A lysine on one helix of the target, a cytidylate kinase-like family protein from an Oscillospiraceae bacterium, meets the starting 78-residue minibinder through nonpolar packing, a hydrogen bond and a salt bridge at once. All structures here are computed, and each change in binding is a model's prediction of interface quality rather than a measurement.

Target sequence: MKAIITLGRQLGSNGKLIGKALAEKLDIPFYDKALIARTAKESGLSEHLFDGIEEKPTHSLLYSLVMGVQSTKGLYYQYNDMLNGDNIFKIQADVIKNIASEGSCVIVGRCADYILRDHPHLVRLFLCADEEHRIQTLIERDTMTEKVAIAAVAKADKRRANYYNFYTNKTWGDVKNYDLCLNTGNLSQEESVQILADYIAKREAYFKD

Starting binder: GKSEEEKEYLESLDLLELMMQLIFDLIEKLIKIGPDSDEGKEIISMIEMLYTLMTKEASKFNLTISDVYKFYKAQNFD

Here is the predicted structure of the unmutated complex.
Amino acid sequence: MKAIITLGRQLGSNGKLIGKALAEKLDIPFYDKALIARTAKESGLSEHLFDGIEEKPTHSLLYSLVMGVQSTKGLYYQYNDMLNGDNIFKIQADVIKNIASEGSCVIVGRCADYILRDHPHLVRLFLCADEEHRIQTLIERDTMTEKVAIAAVAKADKRRANYYNFYTNKTWGDVKNYDLCLNTGNLSQEESVQILADYIAKREAYFKD
Amino acid sequence: GKSEEEKEYLESLDLLELMMQLIFDLIEKLIKIGPDSDEGKEIISMIEMLYTLMTKEASKFNLTISDVYKFYKAQNFD
């Protein structure tokens, strides 16, 4: 198997669960945001950078919060900027390229579709569902209140779009960025996984070395 | 245009998420340092302060700590 599979998704489309099940079905590794960050730390690619950022931002943000020096909105963006700075993006991009060089895999988010755009076996997937379905999924699956679920969907989609658009100069979720976009809202997890696996099998037939 | 109350709610969720993240970051640091050192005791005091602030902020909108955790998980792990 040669495919390098990248997965974008809207919150509440079950995209991460479907991506994980797809990786299991194909017997290939699964990488999400957390594992990419851990791989960067364990490889030593960013050891000094992560240590400095974690210590300094946490202490400074705690001081600002306790002393009321900044607005709550400013504190939130300051913390996230330190975790998602340009140096962090470059380090994570190198990790993603190294992961793809080692064999077939599923990679969720982190602009992997853009980072790996020149890879000959790239398969770019995007999983979505209607907003009301995504809200209902969070209510039922995660036992959220409706008010919390509405906010969660809106904030996650905006954050993902902002991150992607900034680093790629493209539009997150635009159909032109992907090889297949699948609306999962009226499908079971198993049905979505089977459709994706069948599409990948078709693409595999056209891959050259 | 959102109402002023809705805007305050959404900003509070951002703040609550930050507080939750800081608590987890401090817990990770505490595990590395140990709870019995002077630095470890200071970290425990910071975690307790953050938890109190988070509880007070959440109560403004009738949110439980469980509600905050579910929101935090969705943003960061889903």
């Amino acid at each position: 198997m040669k495919a390098i599979i990248t997965l974008g998704r809207q919150l509440g489309s079950n995209g991460k669960l479907i991506g994980k099940a797809l990786a299991e079905k194909l017997d290939i590794p699964f990488y999400d945001k957390a594992l990419i960050a851990r791989t960067a730390k364990e490889s030593g690619l960013s050891e000094h950078l992560f240590d400095g950022i974690e210590e300094k931002p946490t202490h400074s943000l705690l001081y600002s919060l306790v002393m009321g020096v900044q607005s709550t909105k400013g504190l939130y963006y300051q913390y996230n900027d330190m975790l998602n700075g340009d140096n962090i993006f470059k380090i994570q991009a190198d990790v993603i390229k190294n992961i793809a060089s080692e064999g077939s895999c599923v990679i969720v988010g982190r602009c992997a579709d853009y980072i790996l755009r020149d890879h000959p076996h790239l398969v770019r997937l995007f999983l979505c569902a209607d907003e009301e379905h995504r809200i209902q999924t969070l209510i039922e699956r995660d036992t959220m209140t409706e008010k919390v679920a509405i906010a969660a969907v809106a904030k996650a989609d905006k954050r993902r779009a902002n991150y992607y658009n900034f680093y790629t100069n493209k539009t997150w979720g635009d159909v032109k960025n992907y090889d297949l976009c699948l609306n999962t809202g009226n499908l079971s997890q198993e049905e979505s996984v089977q459709i994706l696996a069948d599409y990948i099998a078709k693409r595999e037939a056209y891959f050259k070395d | 245009g959102k109402s002023e109350e809705e805007k305050e709610y959404l900003e509070s969720l951002d703040l609550l998420e930050l507080m939750m993240q800081l608590i987890f970051d401090l817990i990770e640091k505490l595990i590395k340092i140990g709870p019995d050192s002077d630095e470890g005791k200071e970290i425990i005091s910071m975690i307790e302060m953050l938890y109190t602030l988070m509880t007070k902020e959440a109560s403004k909108f009738n949110l439980t700590i469980s509600d905050v955790y579910k929101f935090y998980k969705a943003q960061n792990f889903d």

That lysine, target Lys155, contacts binder Leu10, Leu13, Asp14 and Phe71. Binder helix 1 also runs along target Leu75, Tyr76 and Tyr79, helix 2 rests on target Leu62 and Val66, and helix 3 and the tail reach target Ala152, Arg159 and Arg141. Each step mutates the incumbent, the best binder so far.

Step 1 combines leucine 10 to methionine, leucine 22 to methionine and lysine 70 to arginine, and predicted affinity falls. The pose shifts. Met10 keeps the leucine's contacts, but Met22 stops packing against target Thr58 and Tyr79, and Arg70 loses target Met144 and a hydrogen bond to the backbone of target Thr143. Either loss could matter, and the starting binder stays.

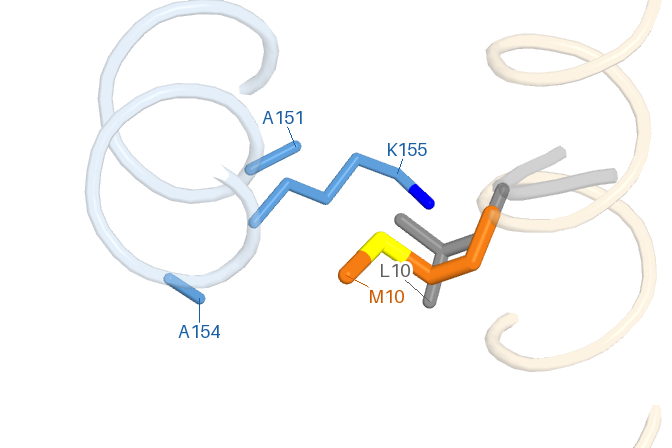
Leucine 10 to methionine beside target Ala151 and Lys155, with the old side chain gray, the new one orange and target residues blue. Throughout, dashed lines are the polar contacts of just the one model drawn; only those that persist from model to model count as bonds in the text.

In step 2, leucine 15 to asparagine, aspartate 25 to glutamate and lysine 70 to isoleucine together rank far lower. The original residues pack against target Thr72 and hydrogen-bond to target Tyr79 and Thr143, respectively. Isoleucine's side chain cannot donate such a bond, but the variant has no reliable pose, so the cause is unresolved.

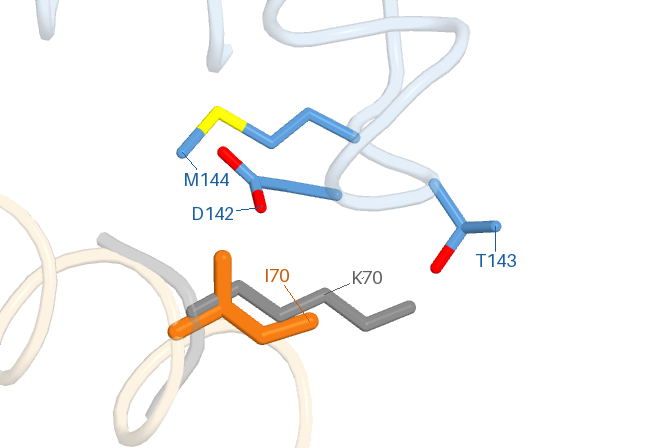
Lysine 70 to isoleucine near target Thr143 and Met144, with the variant laid onto the earlier pose.

With glutamate 11 to aspartate, lysine 29 to arginine and methionine 46 to glutamate, step 3 outperforms the incumbent in silico. Asp11 now grazes target Thr72 and Lys73, and Arg29 comes just within reach of target Glu54 and Glu55, whose charge complements it. Glu46 packs against target Leu62 as methionine did. These light contacts do not clearly explain the gain. All three mutations carry forward.

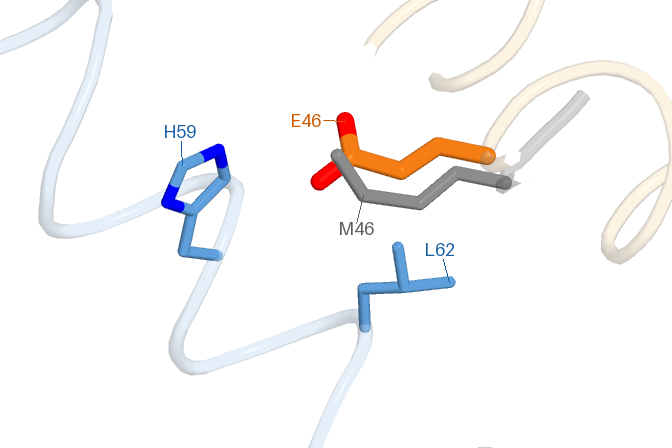
Methionine 46 to glutamate beside target His59 and Leu62.

Step 4 changes only glutamine 75 to tyrosine, and predicted affinity falls sharply. The glutamine in helix 3 hydrogen-bonds to target Arg159 and the backbone of target Ala152 and Ala156. No dependable pose emerges with tyrosine, suggesting that a rigid ring fits poorly so close to the target helix.

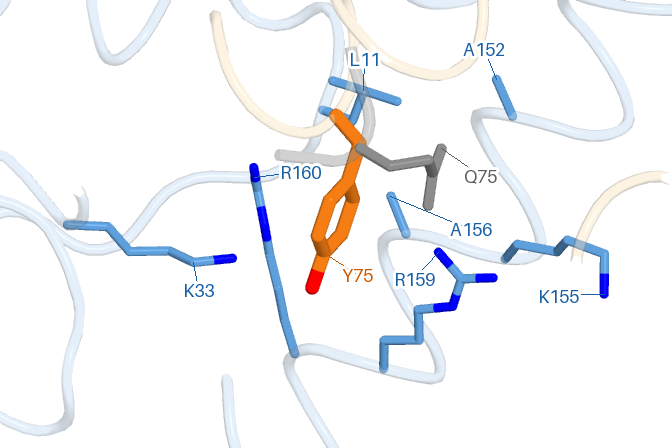
Glutamine 75 to tyrosine among target Ala152, Lys155, Ala156 and Arg159.

Leucine 15 to alanine, arginine 29 to threonine and phenylalanine 71 to isoleucine, in step 5, underperform badly in silico. All shrink side chains, including Leu15 against target Leu65 and Thr72 and Phe71 against target Val148, Ala152 and Lys155. Lost packing is a plausible cause, though the model cannot place this variant confidently.

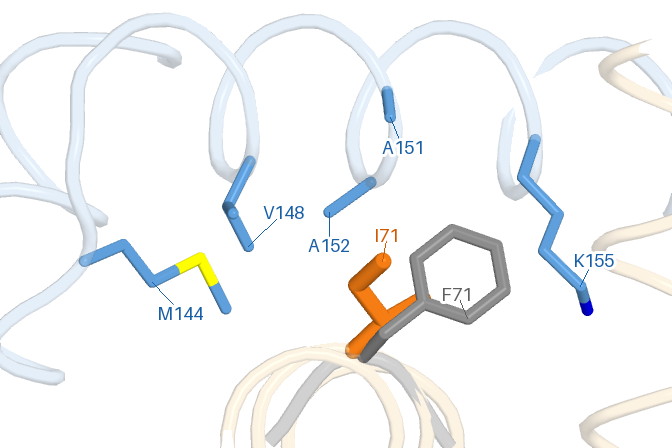
Phenylalanine 71 to isoleucine near target Val148, Ala152 and Lys155.

Step 6 introduces aspartate 11 to glutamine, glutamate 42 to tyrosine and glutamate 46 to asparagine, and ranks much lower. None holds a steady contact, and the shorter Asn46 leaves target Leu62. The binder shifts, bringing its Met20 and Phe24 onto target Phe50 while its Leu18 leaves target Leu75 and Tyr79. The new packing apparently does not compensate.

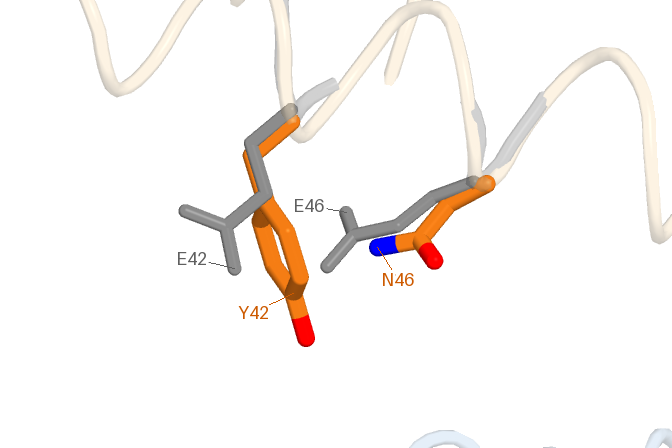
Glutamate 46 to asparagine and glutamate 42 to tyrosine, with the old binder laid onto the new pose and no target residue close enough to draw.

Step 7 tests glutamine 75 to methionine, and predicted affinity rises. Methionine gives up the glutamine's hydrogen bonds and packs against target Ala152, Lys155 and Ala156. Elsewhere, binder Arg29 gains a salt bridge to target Glu55, and binder Asp14 loses one to target Arg159. Given the tyrosine result, this site seems to suit a slender, flexible chain, preferably nonpolar. Met75 joins the incumbent.

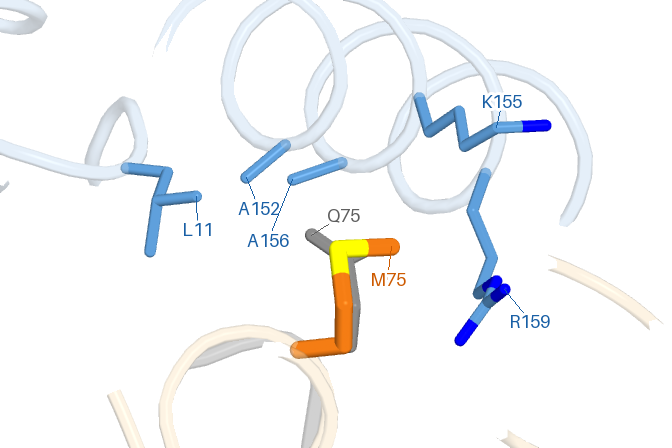
Glutamine 75 to methionine against target Ala152, Lys155 and Ala156.

Leucine 50 to valine, in step 8, leaves the ranking essentially unchanged. The shorter side chain in helix 2 only brushes target Leu62, but binder Leu22 moves from target Leu61 and Tyr79 onto that residue, perhaps compensating. Leu50 stays.

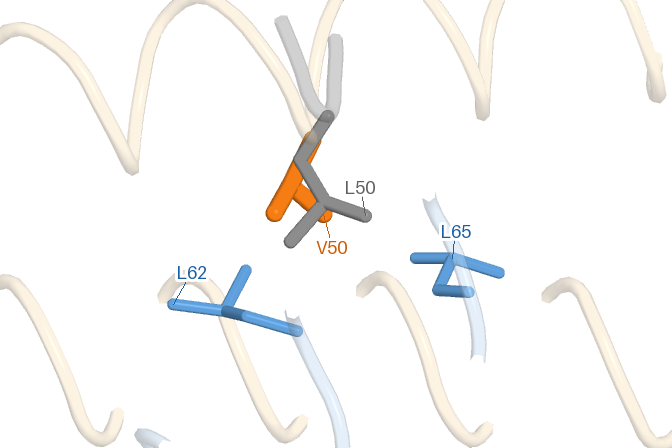
Leucine 50 to valine near target Leu62 and Leu65.

In step 9, lysine 32 to arginine holds predicted affinity about level. Lysine scarcely reaches target Asp51, whereas arginine forms salt bridges to target Glu54 and Glu55. Binder Glu28 also ends up near target Glu54, and that repulsion may offset them. The mutation is not kept.

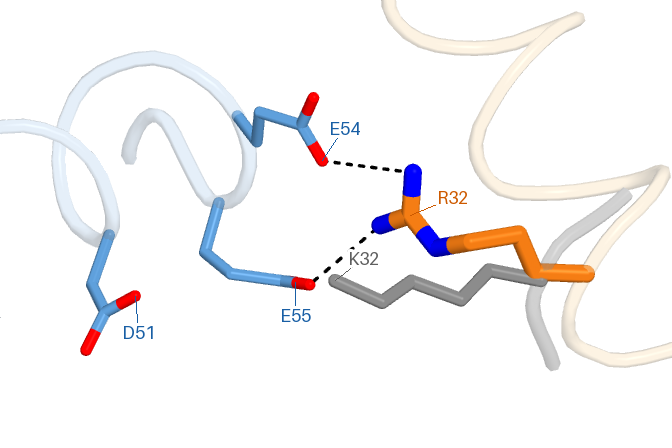
Lysine 32 to arginine near target Asp51, Glu54 and Glu55.

Step 10, leucine 22 to alanine, underperforms in silico. Leucine packs against target Leu61 and Tyr79, and alanine reaches neither. As the pose shifts, binder Leu18, Gln21 and Leu26 lose packing too, which suggests that Leu22 seats the middle of helix 1.

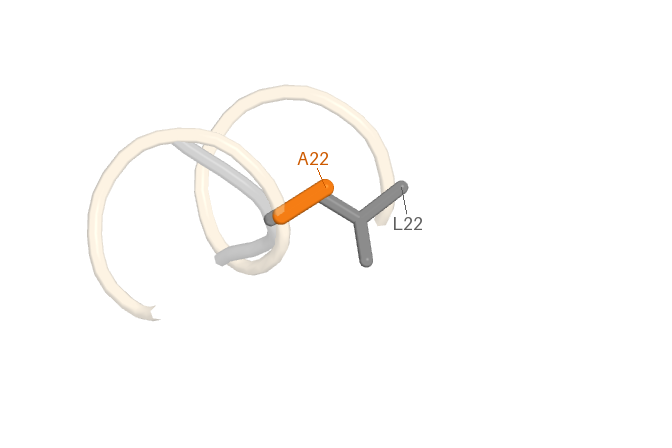
Leucine 22 to alanine, with the old binder laid onto the new pose and no target residue near enough to show.

Step 11 joins leucine 10 to aspartate, methionine 19 to tryptophan and aspartate 78 to tyrosine, and predicted affinity drops steeply. Asp10 keeps its contacts with target Lys155, while Trp19 trades target Leu65 for Val69. Tyr78 loses the salt bridge to target Arg141 and the backbone hydrogen bond to target Arg160. Helix 1 also slips from target Leu61, Leu75 and Tyr79, so the cost may be shared.

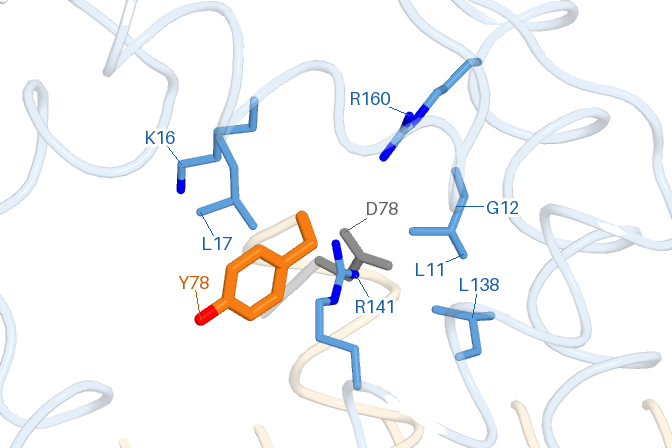
Aspartate 78 to tyrosine among target Leu11, Lys16, Arg141 and Arg160.

Glutamate 17 to tyrosine, leucine 18 to tryptophan and asparagine 76 to glutamate rank far lower in step 12. Tyr17 replaces a salt bridge to target Arg159 with a hydrogen bond and packing, and Glu76 gains salt bridges to target Lys33 and Arg159. Trp18, however, loses target Leu75 and Tyr79, and binder Gln21 and Leu22 lose packing in the shifted pose. The large ring may not fit there.

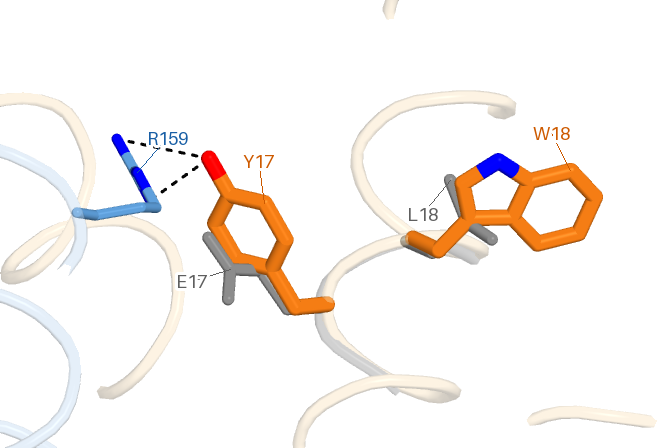
Leucine 18 to tryptophan and glutamate 17 to tyrosine with target Arg159, the old binder laid onto the new pose.

Predicted affinity falls with leucine 53 to arginine in step 13. Leucine skims target Val66, and arginine skims target Leu65. The pose nevertheless moves, separating binder Gln21 and Asp25 from target Tyr79 and binder Leu22 from target Leu61. A charge beside this nonpolar patch probably disturbs the seating.

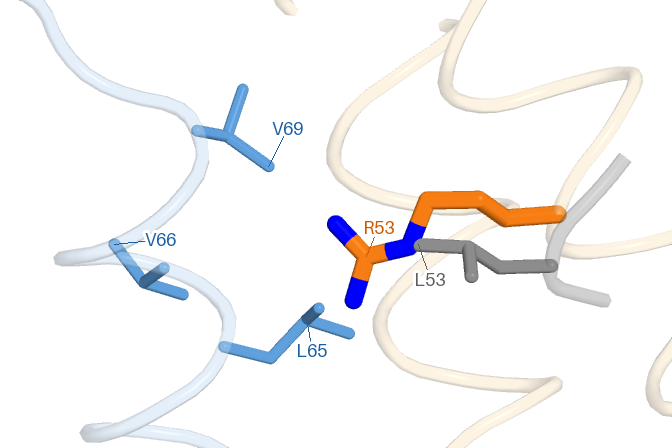
Leucine 53 to arginine near target Leu65, Val66 and Val69.

Step 14 makes glutamine 21 to histidine, lysine 70 to glutamate and phenylalanine 71 to leucine, and underperforms by a wide margin in silico. The replaced residues contact target Tyr79, Thr143 and Val148, respectively. Glutamate may be repelled by nearby target Asp142, and leucine offers less surface than phenylalanine, but without a settled pose these remain conjectures.

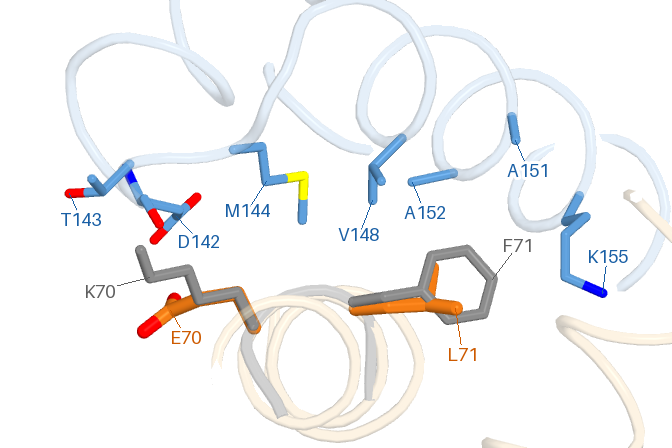
Phenylalanine 71 to leucine and lysine 70 to glutamate near target Asp142, Thr143, Val148 and Ala152.

In step 15, leucine 15 to isoleucine, arginine 29 to leucine and alanine 74 to leucine rank much lower. Ile15 still packs against target Thr72, but Leu29 cannot keep the salt bridge to target Glu55. Leu74 extends a faint contact into packing with target Leu11, Leu138 and Met144, while binder Lys70 stops packing against target Thr143. Crowding may contribute, although the contacts do not explain so large a fall.

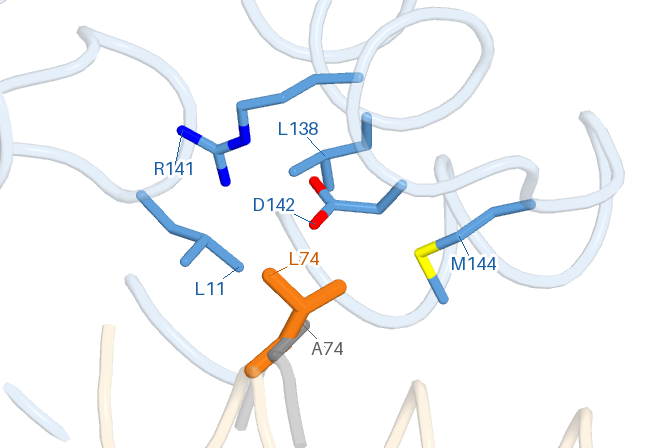
Alanine 74 to leucine among target Leu11, Leu138 and Met144.

Step 16 applies asparagine 76 to aspartate, phenylalanine 77 to aspartate and aspartate 78 to glutamate, and predicted affinity declines. Asp76 and Asp77 form salt bridges to target Lys33 and Lys16. In exchange, position 77 loses its packing against target Ala34, and position 78 loses target Leu11 and Arg141. Added negative charge seems a poor substitute for the original fit.

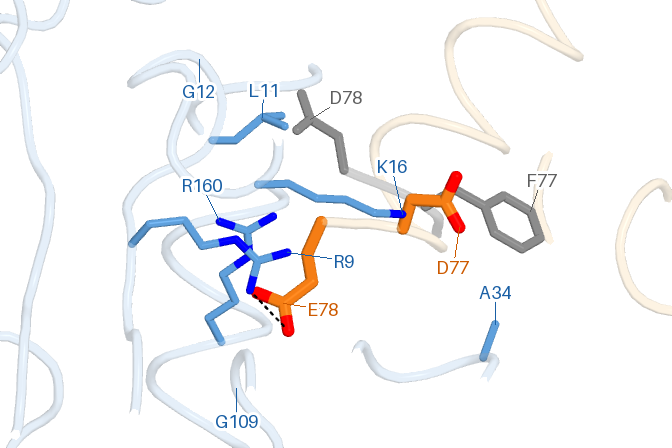
Aspartate 78 to glutamate and phenylalanine 77 to aspartate near target Arg9, Lys16, Ala34 and Arg160.

Isoleucine 27 to methionine, lysine 32 to arginine and glutamate 39 to lysine, in step 17, rank higher. Position 27 has no steady target contact before or after. Arg32 pairs with target Glu54, though it sits near the like-charged target Lys41, and Lys39 removes a negative charge from beside target Glu55. Binder Asp14, Glu17 and Leu18 gain contacts with target Tyr76, while binder Arg29 loses its salt bridge. Arg32 alone was neutral, so relieved repulsion may contribute. All three are kept.

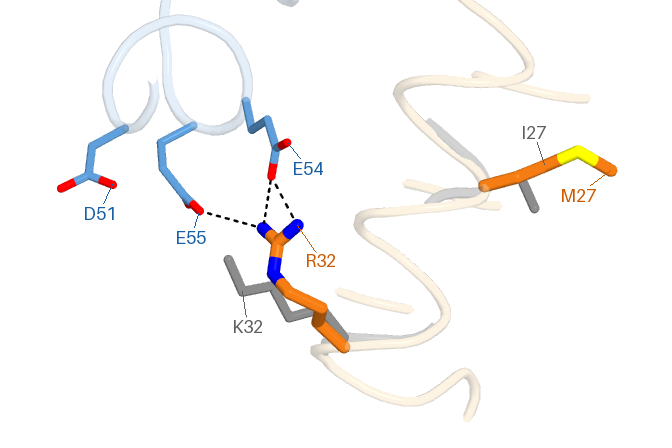
Lysine 32 to arginine and isoleucine 27 to methionine, with target Asp51, Glu54 and Glu55.

The best design combines steps 3, 7 and 17. It ranks far above the start, with a confidently predicted interface.

Final binder: GKSEEEKEYLDSLDLLELMMQLIFDLMERLIRIGPDSDKGKEIISEIEMLYTLMTKEASKFNLTISDVYKFYKAMNFD

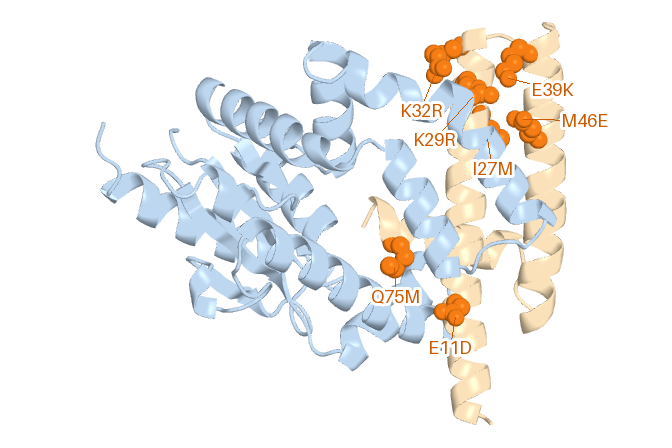
The final complex, target pale blue and binder pale orange, with side chains that differ from the start as orange spheres.

The predictions favor a binder whose helix 1 stays seated on target Leu61, Leu75, Tyr76 and Tyr79 through Leu18 and Leu22, supported by Gln21 and Asp25. Against the target helix bearing Lys155, they favor a flexible nonpolar chain at binder position 75, alongside Leu10 and Phe71. Binder Asp14, Glu17 and Asp78 supply negative charge to target Lys155, Arg159 and Arg141, binder Lys70 donates a hydrogen bond to target Thr143, and positive residues suit the region of target Glu54 and Glu55.

Single mutations argue against alanine at binder position 22, arginine at 53 and tyrosine at 75. Combined mutations argue less firmly against replacing binder Leu15, Lys70, Phe71 or Asp78, or enlarging positions 18 and 74. Extra salt bridges alone do not reliably raise predicted affinity, and the variants that pull helix 1 out of its pose all rank lower.